# An antibody Fv at the active site of thioredoxin

The binder covers the active-site loop of a bacterial thioredoxin, with its tryptophan and paired cysteines, and the helix that follows. All structures and binding effects here are computed, and none has been tested experimentally.

Target: MPVLVDAWAAWCGPCKMIAPVIDELAAEMAGRVRVAKLNVDENPMTASRYNLRSIPTLLLFKGGREADRIVGVHPKSEISRRLEQLIA

Starting Fv: VH: EVQLVQSGAEVKKPGASVKVSCKASGYTFTKYFMSWVRQAPGQRLEWMGYIDPKSGVTKYNEKFTGRVTITRDTSASTAYMELSSLRSEDTAVYYCARLNATTTRDPSISFDYWGQGTLVTVSS VL: DIQMTQSPSSLSASVGDRVTITCRASQDILNFVNWYQQKPGKAPKLLLYYANKLQSGVPSRFSGSGSGTDYTLTISSLQPEDFATYFCQQAYMAPFTFGGGTKVEIK

In silico complex, binder last:
């Protein structure tokens, strides 16, 4: 099952903006995509491992490997489109 | 009524440390992050860092790396800022400020309530 | 770090004047800008957040506009109590950074 990881921090203004969009997608795509959140301040080694130079960043995993990433703020429709491409 | 009451003015010599307190009332202390912001005479405001009072997790402005420590005592609804290895350029008014943040499509991240300020003077 | 460049550094105006203060960010900050008023010897007071949202208890003569890198605070009819220094602040990313201020003096 593909995984979407929302990389965020409490000091990140745009992260607050996209959080409800990600929650909506989690509900809409339940059973097809797993959604997780990564607080980069609480998980600095994981953030370093994935070279998270900026947030928000959405990491898209398929088969346990990073298949795509979406950097910055994007419309819900664009995020959904990329997730559908990953499932296909 | 939200109030942030800070400890009184301090005079320090170079090389010393200072610890400023900020007692919060009128809201649930653990619900909002507490920031520290300073203002040297005639200068702009400068964010020093914050603490999440619930978890104790901090974020610092790297300008102050190694010299600033922000802590809290949840039972006393009080935040603290300690600045070490003081220099004359650290002479400033130090404010605590509550960080208001929301996770809506119309978000806010702002300093909505401020303490009265604590003057720290560093002189030989 | 995101730099906030504020202009003018000072201005003089009469009671009743429309006052405009500008702030430019070194990158797009997606409306994550706040405006503060500071009177001598006092802490800053939040006026506006998220570019154009009015903080509770702030008079409606204060308004904000802008997008991208360029943001504006407007006082539609300057009052005697509006003599103060005004600061913008970006809330896009830590470290949170402030403009240099605009001192508003009443003629």
């Amino acid at each position: 099952m593909p995984v979407l990881v929302d990389a965020w921090a409490a000091w990140c203004g745009p992260c607050k903006m996209i959080a409800p969009v990600i929650d909506e997608l989690a509900a809409e795509m339940a059973g097809r995509v797993r959604v997780a959140k990564l607080n980069v301040d609480e998980n600095p080694m994981t953030a370093s491992r994935y070279n998270l130079r900026s947030i928000p960043t959405l990491l898209l995993f398929k088969g346990g490997r990073e298949a795509d990433r979406i950097v910055g703020v994007h419309p819900k429709s664009e995020i959904s489109r990329r997730l559908e491409q990953l499932i296909a | 009524e939200v109030q942030l009451v800070q400890s009184g003015a301090e005079v320090k010599k170079p090389g010393a440390s200072v610890k400023v307190s900020c007692k919060a009332s009128g809201y649930t202390f653990t619900k909002y992050f507490m920031s520290w912001v300073r203002q040297a005479p005639g200068q702009r405001l400068e964010w020093m860092g914050y603490i999440d009072p619930k978890s104790g997790v901090t974020k610092y402005n790297e300008k102050f790396t190694g010299r600033v420590t922000i802590t809290r005592d949840t039972s006393a609804s009080t935040a603290y800022m300690e600045l070490s290895s003081l220099r004359s350029e650290d002479t400033a008014v130090y404010y605590c400020a509550r960080l208001n943040a929301t996770t809506t499509r119309d978000p806010s991240i702002s300093f909505d309530y401020w303490g009265q300020g604590t003057l720290v003077t560093v002189s030989s | 770090d995101i730099q906030m460049t504020q202009s003018p550094s000072s201005l003089s105006a009469s009671v009743g004047d429309r006052v405009t203060i500008t702030c430019r960010a070194s990158q797009d900050i997606l409306n994550f800008v706040n405006w503060y008023q500071q009177k001598p010897g006092k802490a800053p007071k939040l006026l506006l957040y998220y570019a154009n949202k009015l903080q509770s208890g702030v008079p409606s003569r204060f308004s904000g506009s802008g997008s991208g890198t360029d943001y504006t605070l407007t006082i539609s009819s300057l009052q005697p109590e509006d003599f103060a220094t005004y600061f913008c602040q970006q809330a896009y990313m830590a470290p949170f950074t402030f403009g240099g201020g605009t001192k508003v003096e009443i003629k």

Numbering runs sequentially along each chain. Binder residues are marked HC (heavy chain) or LC (light chain), and unmarked residues belong to the target. Each step is compared with the template, the best design so far.

## The loops around the active site

Step 1. What do HC Y50L and T102P do to predicted affinity?

Result: They raise it, and both enter the template. HC Tyr50 lay against Trp11 and hydrogen-bonded to its backbone, whereas leucine only grazes it. LC Ala94 gains a backbone hydrogen bond there. In CDR-H3, HC Pro102 turns a marginal contact with Lys16 into a backbone hydrogen bond. This step cannot divide the credit.

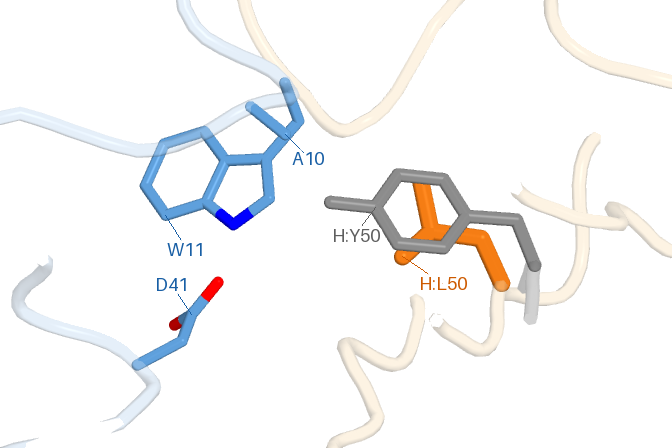
HC Y50L near Ala10, Trp11 and Asp41, with the old side chain gray, the new one orange and target residues blue. Here and below, any dashes link polar atoms that lie close in one sampled model; the discussion ignores those that don't recur across predictions.

Step 2. Should I expect HC A101L to boost binding?

Result: Yes, a boost is predicted, and the substitution joins the template. HC Ala101 touched and hydrogen-bonded to Lys16, while leucine makes no steady contact. The pose shifts, bringing HC Phe33, Leu50 and Pro102 against Trp11 and separating HC Asp52 from the like-charged Glu42. The benefit is probably indirect, through loop shape.

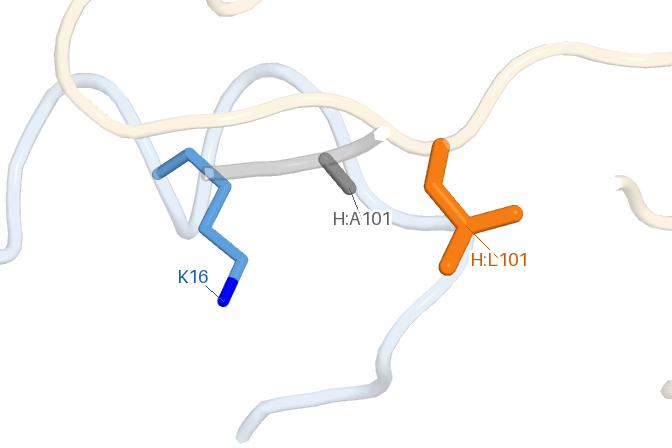
HC A101L near Lys16.

Step 3. Is LC M93L likely to hurt the interaction?

Result: No, the predicted interaction stays about the same, and the template stands. Methionine brushed Ser54, while leucine rests against both Ser54 and Trp11. Losing the HC Val57 contact with Asp41 and the LC Tyr92 hydrogen bond to Val73 may offset that gain.

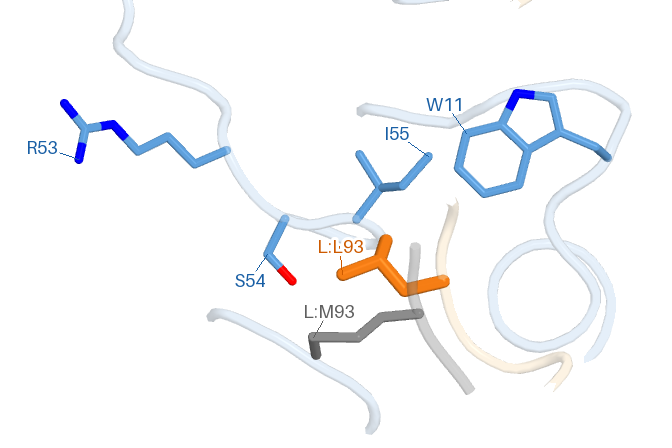
LC M93L near Trp11, Arg53, Ser54 and Ile55.

Step 4. Is the HC F33I variant a stronger binder than the template?

Result: No, it is predicted to be far weaker. The CDR-H1 phenylalanine covered Ala10 and Trp11, but isoleucine hardly reaches Ala10. The pose shifts, and HC Pro102 leaves Trp11 and Gly13. A flat ring seems to fit here better than a shorter, branched side chain.

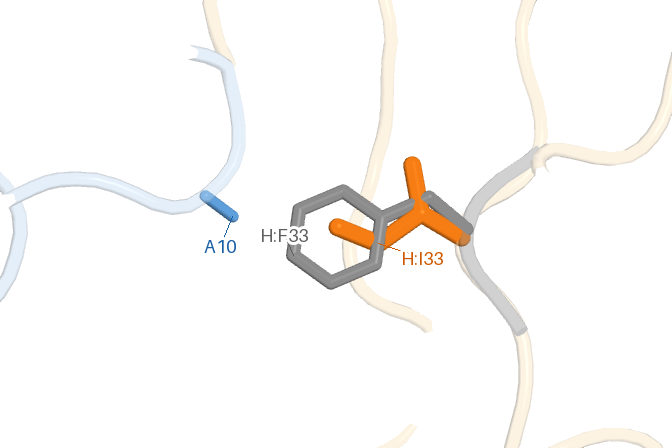
HC F33I near Ala10, with the old binder laid onto the new pose.

## CDR-H3 and the start of the helix

Step 5. Does HC T103W compromise recognition of the target?

Result: Yes, predicted recognition suffers. Threonine only skimmed Lys16, and tryptophan finds no stable contact. The binder shifts, pulling HC Phe33 and Pro102 off Trp11, so the cost may lie in disturbing the loop.

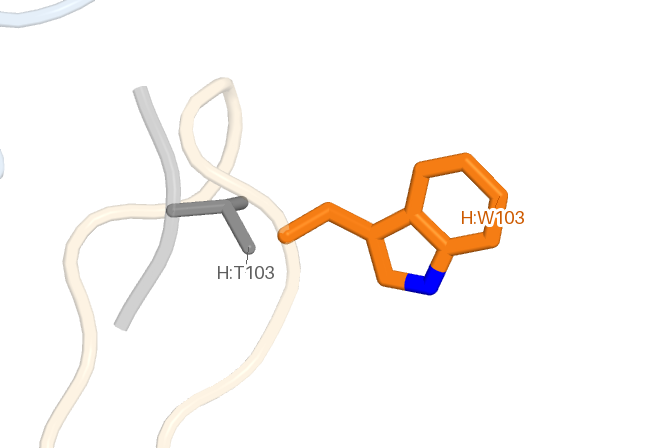
HC T103W, with the old binder laid onto the new pose and no target residue close enough to draw.

Step 6. What does HC P102A do to the strength of the complex?

Result: It weakens the modelled complex. Proline nestled against Ala10, Trp11, Gly13 and Lys16, while alanine keeps only Lys16. Proline's ring probably supplies both nonpolar surface and backbone rigidity.

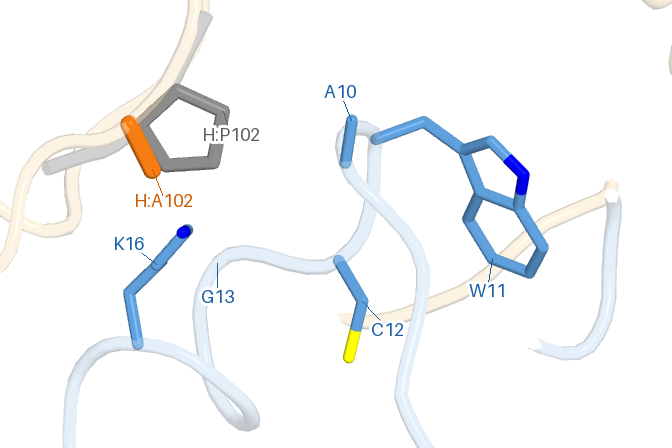
HC P102A near Ala10, Trp11, Cys12, Gly13 and Lys16.

Step 7. What does the reversion HC P102T do to predicted affinity?

Result: It lowers it. Threonine holds none of proline's contacts steadily, and the shifted pose takes HC Phe33 off Trp11. This isolates proline's value in the present template.

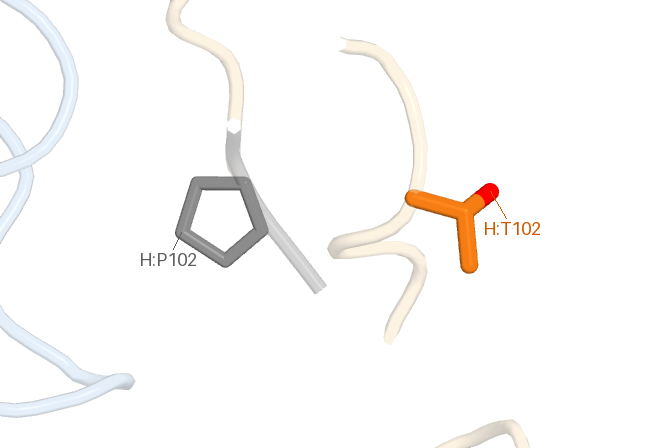
HC P102T, with the old binder laid onto the new pose and no target residue close enough to draw.

Step 8. Should I expect HC P102T with P107F to boost binding?

Result: No, expect a large decline. HC Thr102 again lacks steady contact. HC Pro107 lay against Gly13, Lys16 and Met17, and phenylalanine gives up Gly13. The drop exceeds that of HC P102T alone, suggesting that this second proline also matters.

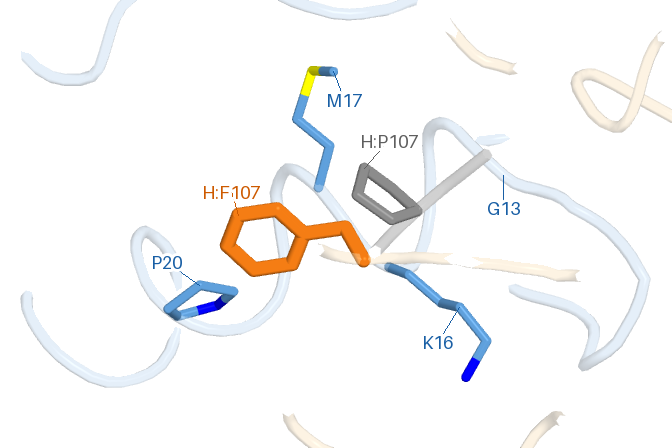
HC P107F near Gly13, Lys16, Met17 and Pro20.

## The residues surrounding Trp11

Step 9. Are HC K59M and LC A94M likely to hurt the interaction?

Result: Yes, the prediction is much worse. Both original residues touched Trp11, and the variant cannot be placed reliably on the target. Methionine might crowd the space LC Ala94 occupied, but either substitution could be responsible.

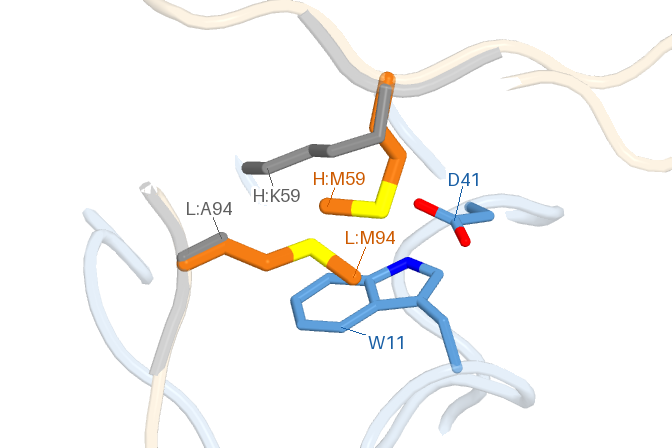
HC K59M and LC A94M near Trp11 and Asp41, with the variant laid onto the template's pose.

Step 10. Is the variant with HC F33E and K59N a stronger binder?

Result: No, it is predicted to be far weaker, and its placement is too uncertain to read contacts. Both original side chains bordered Trp11. Trading an aromatic ring and lysine's long hydrocarbon stem for short polar groups plausibly strips away its nonpolar cover.

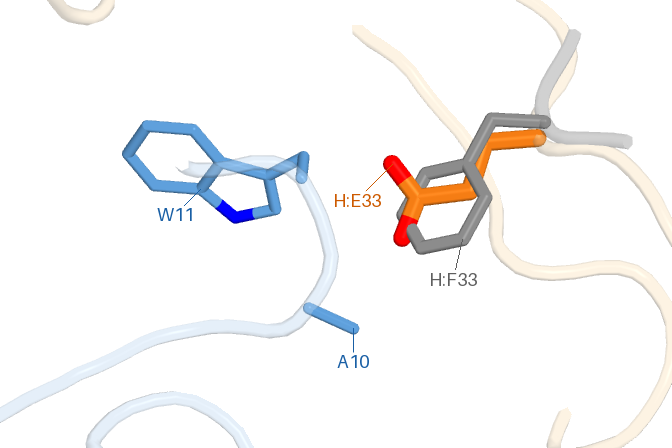
HC F33E near Ala10 and Trp11, with the variant laid onto the template's pose.

Step 11. Do HC L50Y and T103I compromise recognition?

Result: Yes, severely in the model. Tyrosine contacts Trp11 as leucine did, and isoleucine, like threonine, only skims Lys16. Yet the pose shifts, HC Phe33 and Pro102 leave Trp11, and HC Asp52 approaches Glu42. The blame cannot be assigned to either substitution alone.

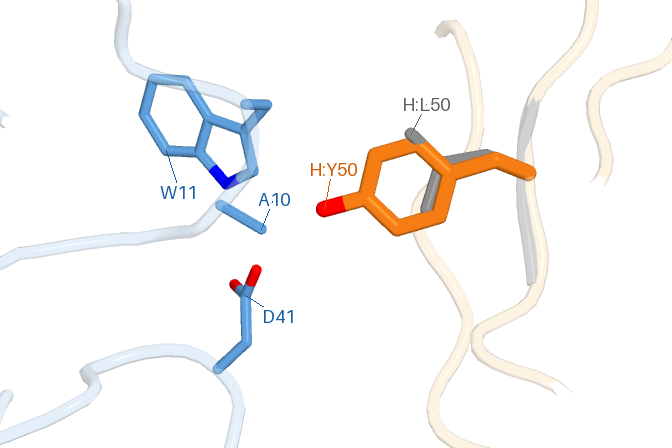
HC L50Y near Ala10, Trp11 and Asp41, with the old binder laid onto the new pose.

Step 12. What does HC L99F do to the strength of the complex?

Result: Nothing notable is predicted, so the template keeps leucine. Phenylalanine turns a glancing contact with Trp11 into a firm one, but more cover may add little to an already well-surrounded tryptophan.

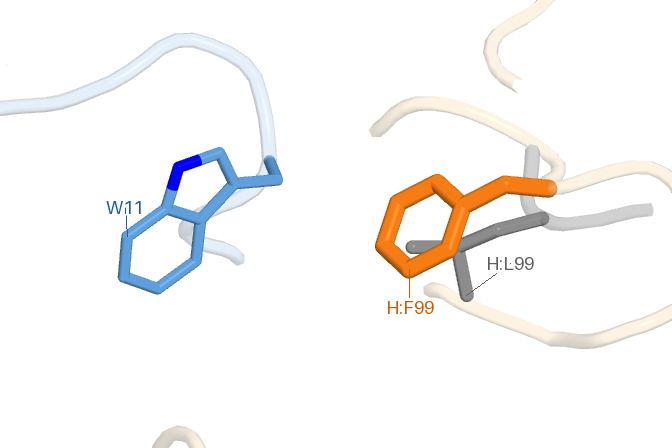
HC L99F near Trp11.

## The light-chain loops and neighboring CDR-H3

Step 13. What do LC L30I and A91I do to predicted affinity?

Result: Nothing meaningful, and neither is kept. LC Ile30 retains leucine's contact with Val73 and adds Met17, while LC Ile91 stays as peripheral to Pro14 as alanine was. HC Pro107 loses Gly13, perhaps cancelling any gain.

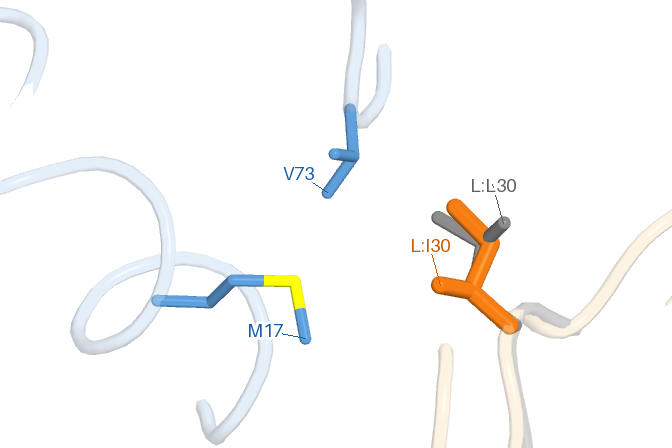
LC L30I near Met17 and Val73.

Step 14. Should I expect HC T103V to boost binding?

Result: No, expect a decline. Valine loses threonine's faint contact with Lys16, and the shifted pose takes HC Phe33, Leu50 and Pro102 off Trp11. Valine matches threonine in size, so the hydroxyl may help organize the loop, although the target contacts do not show how.

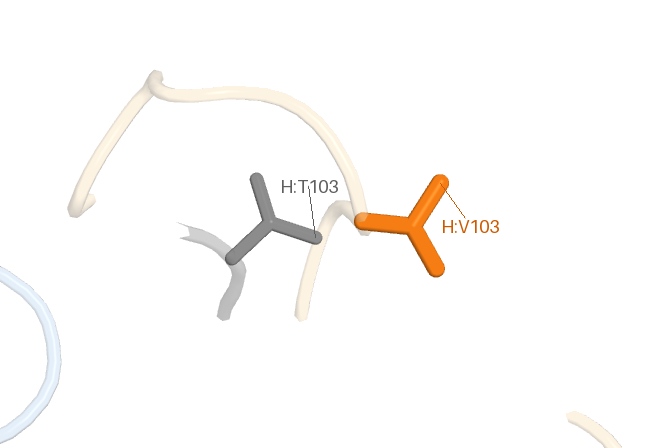
HC T103V, with the old binder laid onto the new pose and no target residue close enough to draw.

Step 15. Are HC P107T and LC F96Y likely to hurt the interaction?

Result: Yes, they are predicted to hurt it. LC Tyr96 keeps phenylalanine's contact with Trp11 and adds a hydrogen bond to its backbone. However, HC Thr107 loses proline's hold on Gly13, Lys16 and Met17, and the pose shifts. The new bond evidently does not compensate.

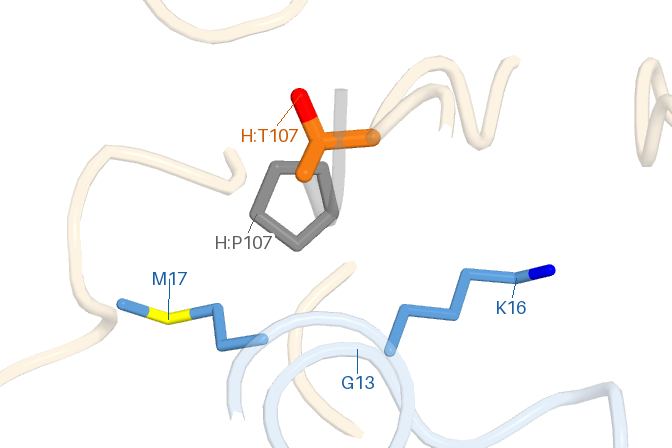
HC P107T near Gly13, Lys16 and Met17.

Step 16. Is the LC F96L variant a stronger binder?

Result: No, it is predicted to be about equivalent and is not kept. Leucine gives up phenylalanine's steady contact with Trp11, which suggests that this contact is dispensable.

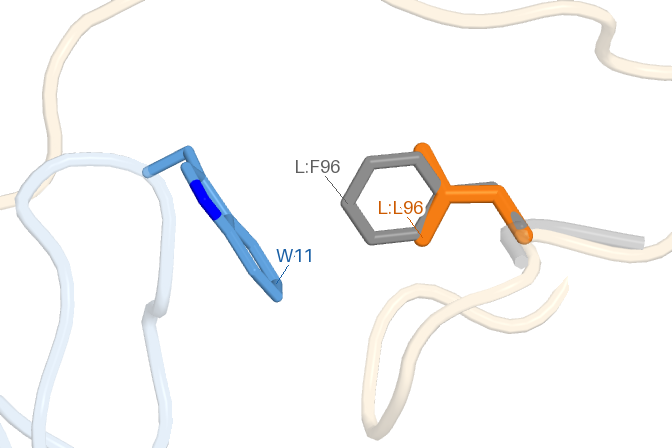
LC F96L near Trp11.

Step 17. Do HC P102T and P107D compromise recognition?

Result: Yes, predicted recognition falls sharply. HC Thr102 trades proline's packing for a backbone hydrogen bond to Lys16. HC Asp107 only grazes that lysine despite its opposite charge, and abandons Gly13 and Met17. The pose shifts, probably because the loop needs proline's shape.

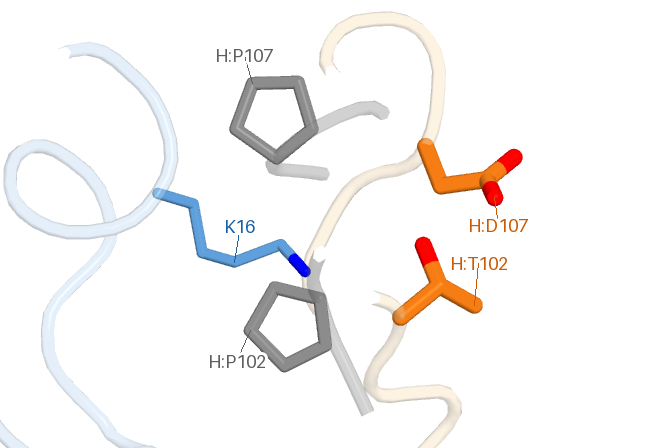
HC P102T and P107D near Lys16, with the old binder laid onto the new pose.

Step 18. What do LC A91V and A94F do to the strength of the complex?

Result: They greatly weaken the modelled complex. LC Val91 remains marginal at Pro14, and LC Phe94 touches Trp11 as alanine did. HC Phe33 loses Ala10, HC Thr104 loses Pro20 and HC Pro107 loses Met17. Crowding at LC 94 would fit step 9 too, though neither step isolates it.

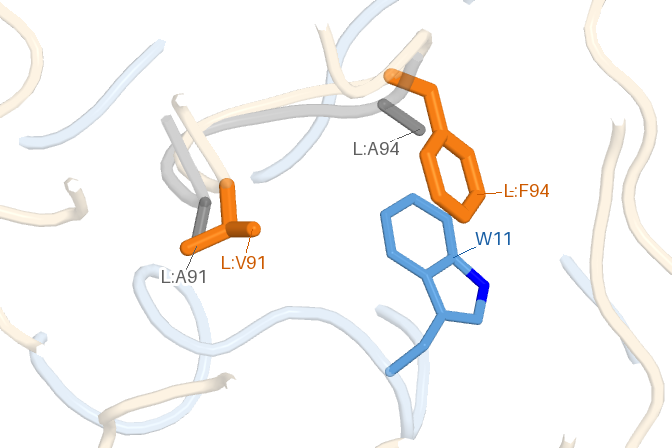
LC A94F and A91V near Trp11.

## What this surface wants from a binder

The best design is the template from step 2. It carries HC Y50L, A101L and T102P and is predicted to bind far better than the starting Fv, with a confidently modelled interface.

Final Fv: VH: EVQLVQSGAEVKKPGASVKVSCKASGYTFTKYFMSWVRQAPGQRLEWMGLIDPKSGVTKYNEKFTGRVTITRDTSASTAYMELSSLRSEDTAVYYCARLNLPTTRDPSISFDYWGQGTLVTVSS VL: DIQMTQSPSSLSASVGDRVTITCRASQDILNFVNWYQQKPGKAPKLLLYYANKLQSGVPSRFSGSGSGTDYTLTISSLQPEDFATYFCQQAYMAPFTFGGGTKVEIK

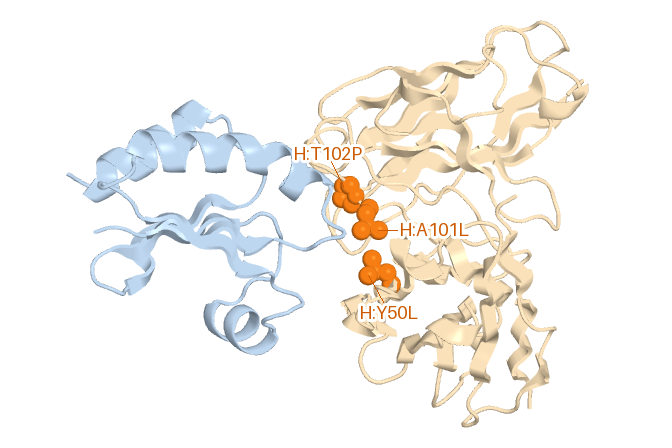
The final complex, with the target pale blue, the binder pale orange and side chains that differ from the start as orange spheres.

The predictions favor a snug, largely nonpolar enclosure for Trp11, with an aromatic ring at HC 33 and proline at HC 102. HC Leu50, HC Lys59 and a small LC Ala94 are worth keeping, though they were only varied alongside other positions. HC Pro107 and LC Phe32 cover Gly13 and Met17, while LC Leu30 and Tyr92 meet Val73. Leucine at HC 101 and threonine at HC 103 are favored despite little direct contact, probably because they shape CDR-H3.

Conservative hydrophobic swaps are tolerated at HC 99 and LC 30, 93 and 96, without predicted gain. The models argue against replacing either CDR-H3 proline, putting a hydrophobic residue at HC 103, adding bulk at LC 94, or trading the packing around Trp11 for polar contacts.